# Reshaping a minibinder against a Bacillota acetyltransferase

The target is an acetyltransferase from Bacillota.

Target sequence: MTDLLNKLQSQKEILPGDALLEEIHRIKHQNEVLISELNTGFKTEKKVRGLIAQITGQPIDPSVSISLPFQTDFGHHIHFGKDIFINKEAFFVDLGGITIEDKVMIGPRVMLVTVNHMLEPKKRRGMEFKPILIKKNAWLGAGVTVLPGVTIGENAVIAANSTVTKNVPANTIVAGTPARVIREIENEVG

Starting binder sequence: SKSSGGSPKEQEEFLEFVKAMLAQAGYMNEPEFELLLKLARQSGNKEAIRLVEEAREEFRRRQQ

The predicted pose of the binder on its target:
Amino acid sequence: MTDLLNKLQSQKEILPGDALLEEIHRIKHQNEVLISELNTGFKTEKKVRGLIAQITGQPIDPSVSISLPFQTDFGHHIHFGKDIFINKEAFFVDLGGITIEDKVMIGPRVMLVTVNHMLEPKKRRGMEFKPILIKKNAWLGAGVTVLPGVTIGENAVIAANSTVTKNVPANTIVAGTPARVIREIENEVG
Amino acid sequence: SKSSGGSPKEQEEFLEFVKAMLAQAGYMNEPEFELLLKLARQSGNKEAIRLVEEAREEFRRRQQ
């Protein structure tokens, strides 16, 4: 799993027929079973964290709260910090790597996408991968989409329904499609 | 640094940001309201403050 992530990030693209596709599809298939179990029937928060730990291959801190349904395309390339809240209907396309640091709040229907298809028409069926990093204490509003390779800075706030195409500086509010800075956030008593 | 005010355009953009966030008010939790209210107060936008206060009060009524 770790070796696969490194290969994807260094290789930058995968074309049809690439040997890595067999491994990717095998792992996605195994994950589909866990995702189905996660999103079916009532579950306690402890059970939810247990299933998410299996999906990610890593323990999940008891302070992490994830509302269901929760979707992931791959599962194994997600890292969670502590004190995280994720609202309903989040969808992580995590093949390219997703890191969510401490105290992040994620609104409902947020989509984090680390995979894109190629812009060049002759390569369109290929894929490229870039990681997403959401730094400490960021807040993503409902329906936000974050595109591949974006870092969201510490304490940043992403307005609802924004599409984030570029890195977001720490301590800013961004909004729009594409998102842009509309205000700086003060860290001092004001 | 300046902590409030801004041009009419900046105030309009901030109010639209607040309205967009409050569209999800039914799903927001207390920390989210606290942060949004703090941002609104820092902006000095009285309409934004009023909207967030009203939404937070409605949220609290639903918790009782």
């Amino acid at each position: 799993m770790t070796d696969l992530l490194n290969k994807l990030q260094s290789q930058k693209e995968i074309l049809p027929g690439d040997a890595l596709l067999e491994e990717i599809h095998r792992i996605k298939h195994q994950n589909e079973v866990l995702i189905s179990e996660l999103n079916t029937g009532f579950k306690t928060e402890k059970k939810v964290r247990g299933l998410i730990a299996q999906i990610t291959g890593q323990p999940i801190d008891p302070s992490v709260s994830i509302s269901l349904p929760f979707q992931t395309d791959f599962g194994h390339h997600i890292h969670f910090g502590k004190d995280i809240f994720i609202n309903k209907e989040a969808f992580f396309v995590d093949l390219g790597g997703i890191t969510i640091e401490d105290k992040v709040m994620i609104g409902p229907r947020v989509m984090l996408v680390t995979v894109n298809h190629m812009l060049e028409p002759k390569k369109r069926r290929g894929m490229e991968f870039k990681p997403i990093l959401i730094k400490k204490n960021a807040w993503l509003g409902a329906g936000v989409t974050v595109l591949p390779g974006v870092t969201i800075g510490e304490n940043a706030v992403i307005a609802a329904n924004s599409t984030v195409t570029k890195n977001v500086p720490a301590n800013t509010i961004v909004a729009g499609t594409p998102a842009r800075v509309i205000r700086e956030i003060e860290n001092e008593v004001g | 640094s300046k902590s409030s005010g801004g041009s009419p355009k900046e105030q309009e953009e901030f109010l639209e940001f607040v309205k967009a966030m409050l569209a999800q008010a039914g799903y927001m939790n207390e920390p989210e309201f606290e942060l949004l209210l703090k941002l609104a107060r820092q902006s000095g936008n009285k309409e934004a403050i009023r909207l967030v206060e009203e939404a937070r009060e409605e949220f609290r009524r639903r918790q009782q």

All structures and effects on binding described here come from computed models of the complex, not from measurements.

## Helix 1 and the residues around target W139

For the binder's F17L variant, we'd expect binding to be far weaker than for the starting design, our first reference. On helix 1, F17 rests against target V157, A159, I173 and I182, whereas the leucine variant cannot be placed reliably. This hydrophobic patch probably needs the reach and broad face of the ring.

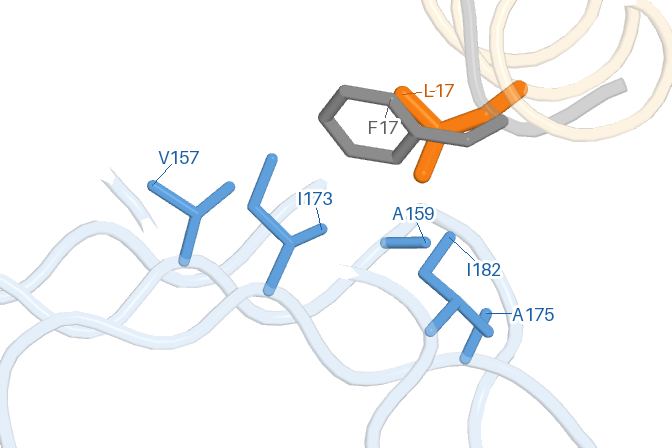
F17L is shown near target V157, A159, I173 and I182, with the old side chain gray, the new one orange and target residues blue. Only one of the repeated predictions is pictured each time, with dashes for its possible hydrogen bonds; some don't hold up in repeat predictions, and the text doesn't count them.

The predicted effect of S3D with L36Y is that binding gets much weaker. Binder S3, in a loop, has no lasting target contact, while L36 on helix 2 lies against target W139. The pair yields no trustworthy complex. Tyrosine may crowd the tryptophan, though its effect is not isolated.

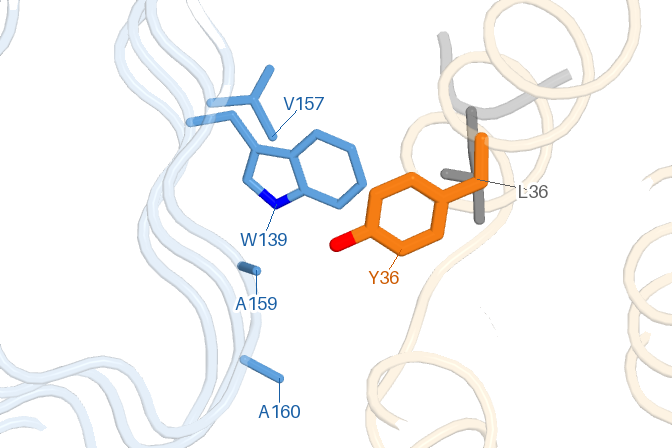
L36Y is shown with target W139, V157, A159 and A160.

The sequence containing Q11L and F14M is predicted to bind about as tightly as the reference, which stays in place. On helix 1, position 11 loses a faint contact with target R183, and position 14 shifts from that arginine to target I173. Binder L39 also gains contact with target V157, so the new hydrophobic packing may offset the losses.

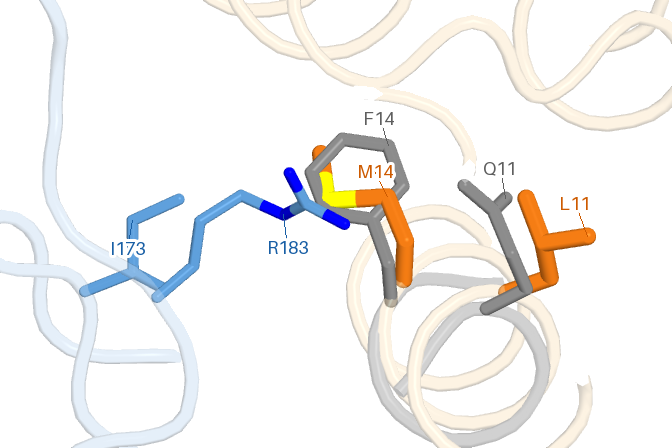
F14M and Q11L appear beside target I173 and R183.

For the design with K2L and F14Y, binding is expected to be weaker than the reference's. Binder position 2 makes no steady contact in either form, and Y14 leans on target R183 as phenylalanine does. The contacts do not explain the decline.

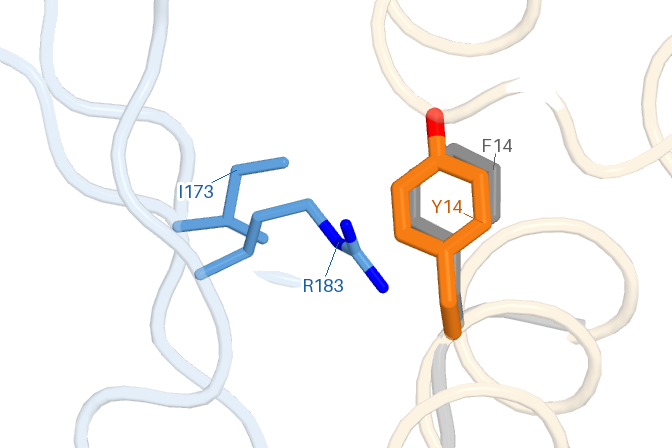
F14Y is drawn with target I173 and R183.

The predicted effect of F14E with M28T is that binding gets weaker. Binder E14 forms a salt bridge with target R183, and L39 gains a backbone hydrogen bond to it. However, the shorter threonine in the binder's loop gives up M28's contact with target W139, and binder E32 loses its hydrogen bond to that ring. These losses may outweigh the new polar contacts.

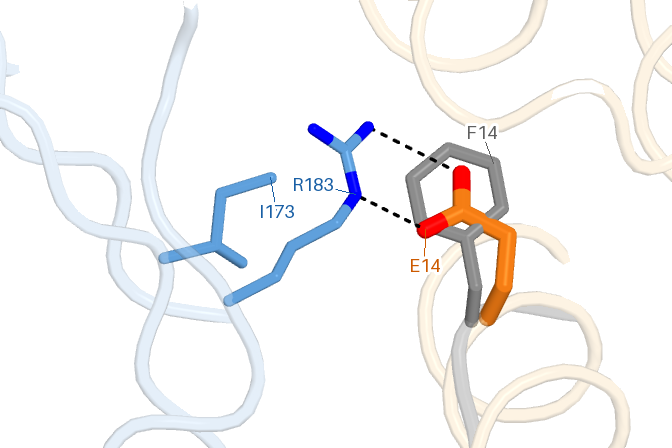
F14E is shown beside target I173 and R183.

The sequence containing M28W and Q42Y is predicted to bind far more loosely. In the reference, binder M28 meets target W139, while Q42 on helix 2 grazes target I185, E186 and E188. With both enlarged to aromatics, the binder finds no dependable position, and either ring could be responsible.

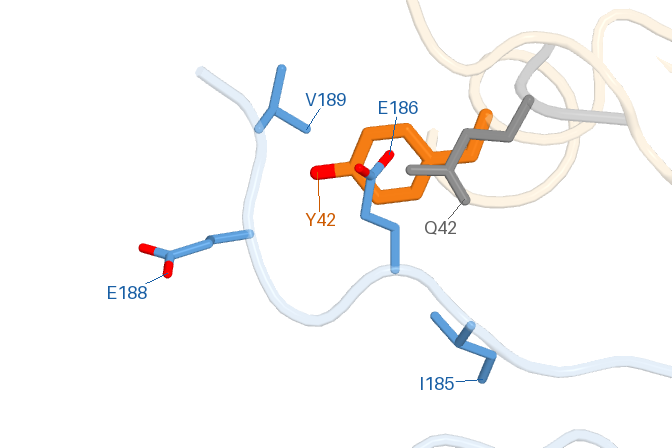
Q42Y appears with target I185, E186, E188 and V189.

## Helix 2 and the loop before it

For the variant with E16R and S43A, binding is expected to be stronger, and this design becomes the reference. Position 16 on helix 1 has no steady target contact before or after, and position 43 on helix 2 only brushes target R183 in both. The contacts offer no explanation, although alanine's preference for helices or the changed surface charge could contribute.

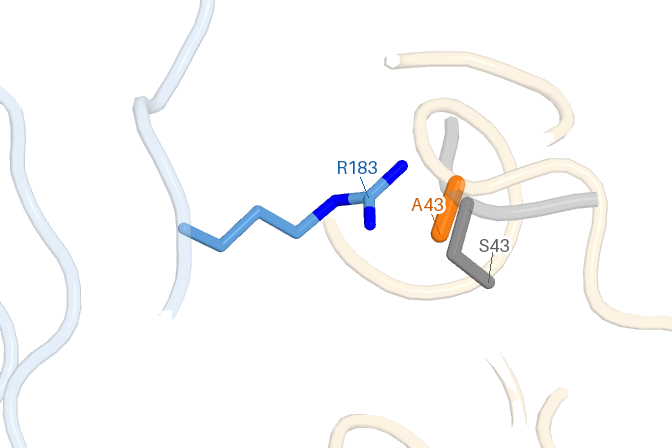
S43A is drawn next to target R183.

The expected effect of Q24M with L35F is that binding gets much weaker. Binder position 24, on helix 1, still touches target A142, while F35 on helix 2 keeps leucine's contact with target W139 and also reaches target M105. Extra contact need not mean a better fit: the ring may crowd this surface, or methionine may suit position 24 poorly.

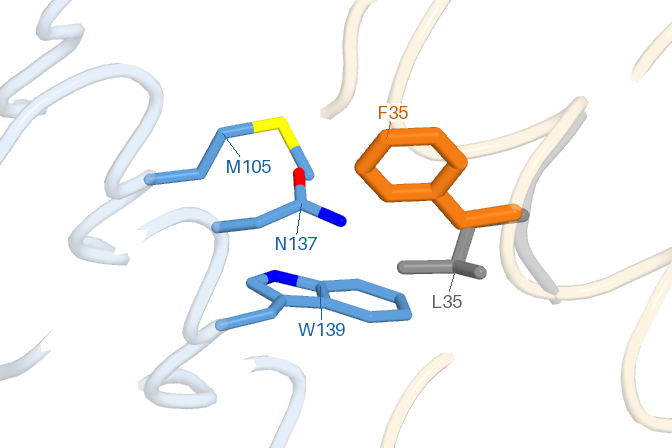
L35F is shown with target M105, N137 and W139.

The sequence containing M28T and L36M is predicted to bind far more loosely. Binder M36 still meets target W139, but that ring loses its contact with binder position 28 and its hydrogen bond with binder E32. The same losses occur in the earlier M28T design, suggesting that M28 helps organize this cluster, though neither design changes it alone.

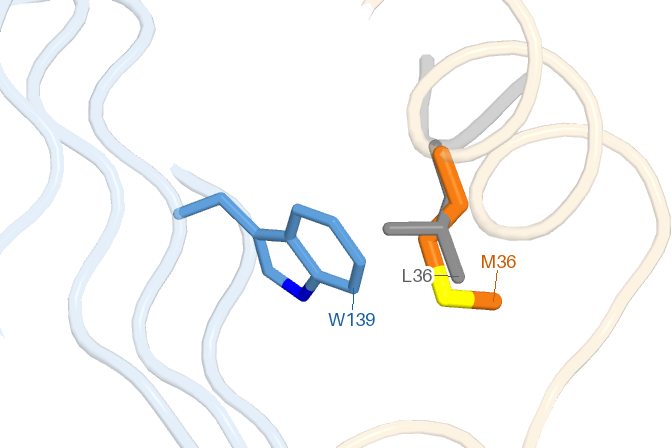
L36M appears beside target W139.

For the L36H variant, we'd expect binding to be far weaker than the reference's. Binder L36 sits against target W139, and histidine alone is enough to leave the bound arrangement uncertain. A flat, polar ring is probably a poor substitute for a branched hydrocarbon here.

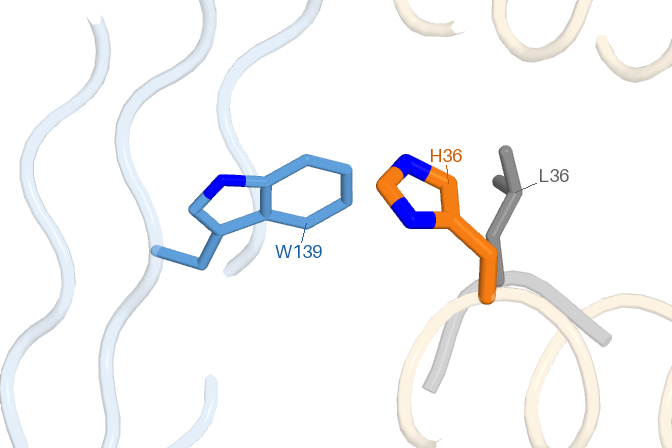
L36H is drawn with target W139.

The predicted effect of N29I is that binding gets stronger, and the mutation joins E16R and S43A in the reference. This binder loop position touches target F85 both before and after. Isoleucine plausibly offers the aromatic ring a better hydrophobic partner than asparagine, whose amide is costly to take out of water.

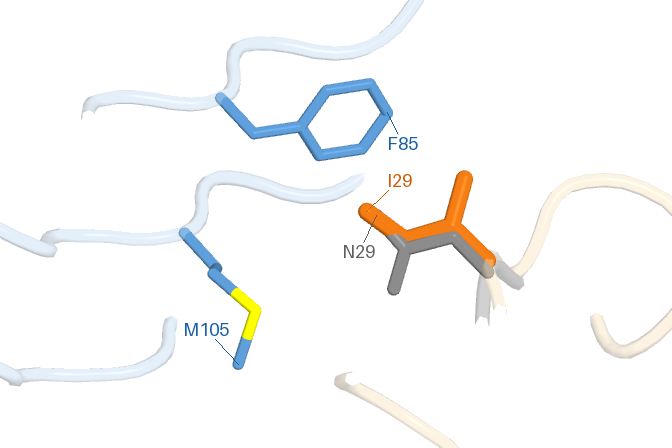
N29I is shown near target F85 and M105.

## The rim near target R183 and A142

The sequence containing G6D is predicted to bind with roughly unchanged tightness, so the mutation is not kept. Binder G6 has no lasting contact, whereas aspartate forms a salt bridge with target R183. A charge pair on a loop may gain only about as much as it costs in lost flexibility and hydration.

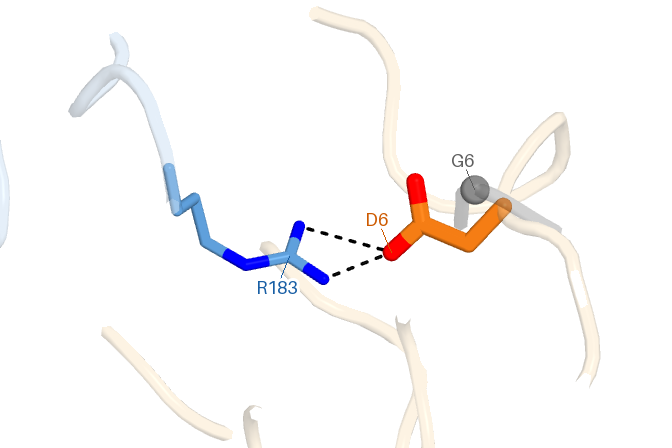
G6D appears next to target R183.

For the design with Q24F and L36K, binding is expected to be far weaker. In the reference, binder Q24 meets target A142 and binder L36 meets target W139, but the variant has no credible placement. A charge at position 36 probably disrupts hydrophobic packing, in keeping with L36H, though the bulk of F24 may also matter.

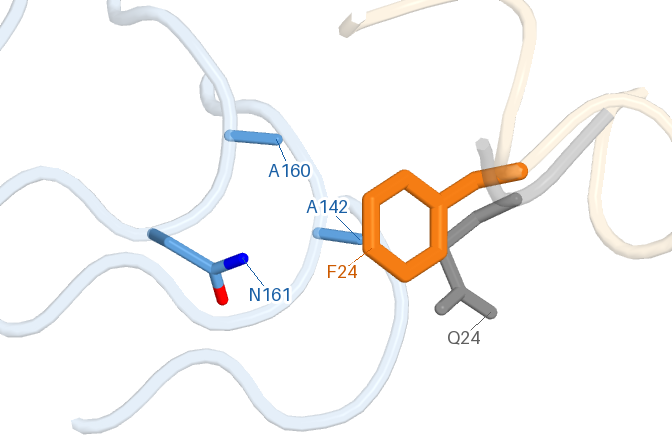
Q24F is drawn with target A142, A160 and N161.

The modelled effect of F17L with Q42W is that binding gets much weaker. The reference holds F17 in the hydrophobic patch around target I173 and sets Q42 against target E186, while the variant's contacts are too uncertain to read. F17L does similar damage alone, so this design says little about tryptophan at position 42.

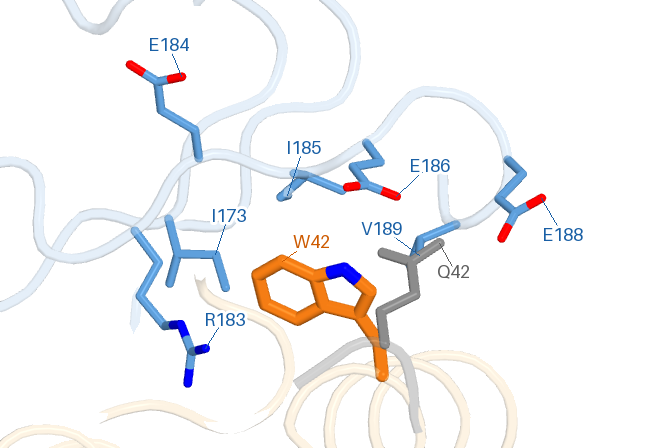
Q42W is shown among target residues including R183, I185, E186 and E188.

## The surface around target M105 and P108

The sequence containing E32M and K38R, both on helix 2, is predicted to bind far more loosely. Binder M32 keeps glutamate's contacts with target M105 and W139 and adds target F85, but the hydrogen bond to W139 disappears. Binder position 38 goes from no steady contact to skimming target E188. The missing hydrogen bond is the likelier cause.

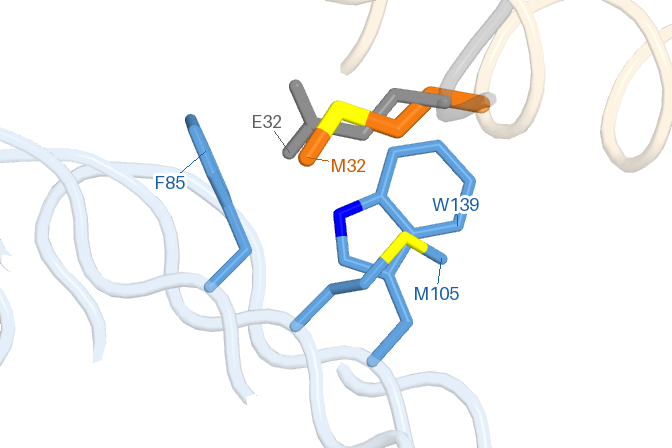
E32M appears with target F85, M105 and W139.

For the variant with A20E and E32P, we'd expect binding to be far weaker. Binder A20, on helix 1, lightly touches target A160 and binder E32 engages target M105 and W139, but with both replaced no reliable complex emerges. Proline cannot reproduce the hydrogen bond and may distort helix 2, while glutamate may be too large for position 20.

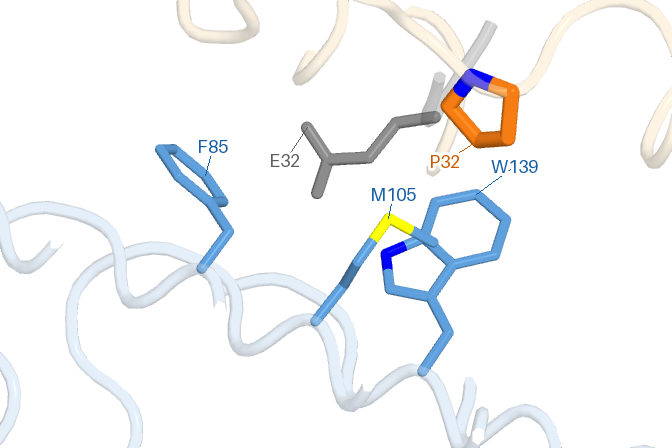
E32P is drawn near target F85, M105 and W139.

The predicted effect of E32Q with A43K is that binding gets much weaker. Binder Q32 still lies against target M105 and W139 but loses the hydrogen bond, despite resembling glutamate in shape. Binder K43 replaces a light contact with a positive charge close to target R183, and binder G5 loses its backbone hydrogen bond to that arginine. Both repulsion and lost bonds could contribute.

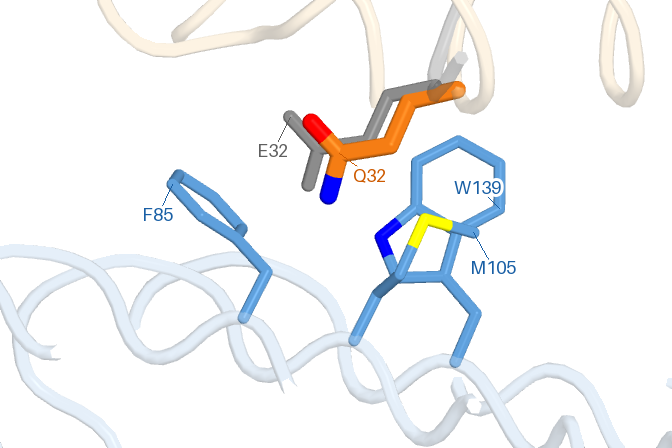
E32Q is shown beside target F85, M105 and W139.

The sequence containing Q24S and R56F is predicted to bind more tightly and becomes the reference. Where binder Q24 presses against target A142, serine only grazes it and target P108. Position 56, on helix 3, has no steady target contact in either form. A smaller residue at 24 may ease the fit, or F56 may affect the binder's fold, but the contacts do not settle it.

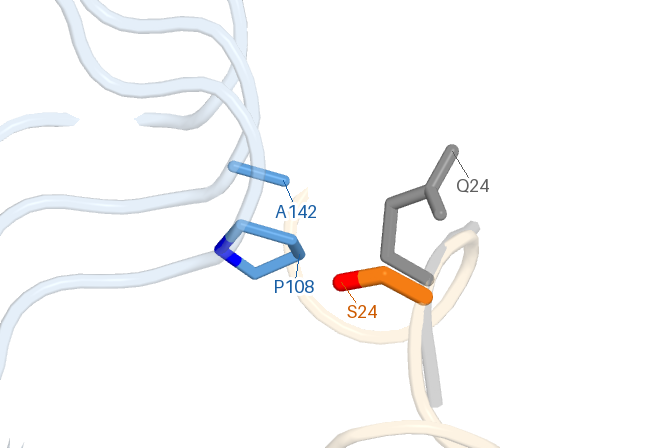
Q24S appears with target P108 and A142.

## The whole interface

The best design overall carries E16R, Q24S, N29I, S43A and R56F. It is predicted to bind far more strongly than the start, and its interface is modelled with confidence.

Final binder sequence: SKSSGGSPKEQEEFLRFVKAMLASAGYMIEPEFELLLKLARQAGNKEAIRLVEEAFEEFRRRQQ

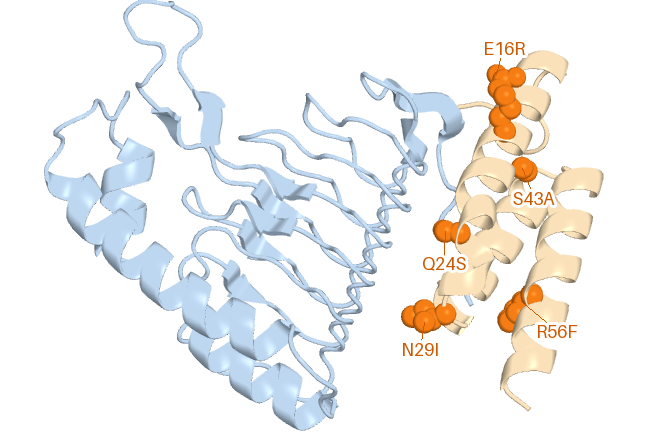
The final complex shows the target in pale blue and the binder in pale orange, with side chains that differ from the start as orange spheres.

The predictions favor a binder that covers two neighboring hydrophobic areas. The patch of target V157, A159, I173 and I182 prefers phenylalanine to leucine at binder position 17. Target W139 is surrounded by binder M21, M28, L35 and L36, with glutamate at 32 accepting its hydrogen bond. The evidence is most direct for F17 and L36, since the other tested positions here change only in pairs and M21 is never varied.

Around this core, the models favor hydrophobic isoleucine at binder position 29 against target F85, and accept phenylalanine or methionine at 14. Small residues at 24 and 43 accompany predicted gains, each alongside a second mutation. Binder E13's salt bridge to target R180 and binder Y27's backbone hydrogen bond to target N87 appear in both the starting and final complexes, though neither is tested.

The predictions argue against polar or aromatic replacements for binder L36, threonine or tryptophan at 28, losing the hydrogen bond at 32, and placing a positive charge beside target R183. New salt bridges to that arginine come with no predicted gain, so preserving the hydrophobic fit takes priority.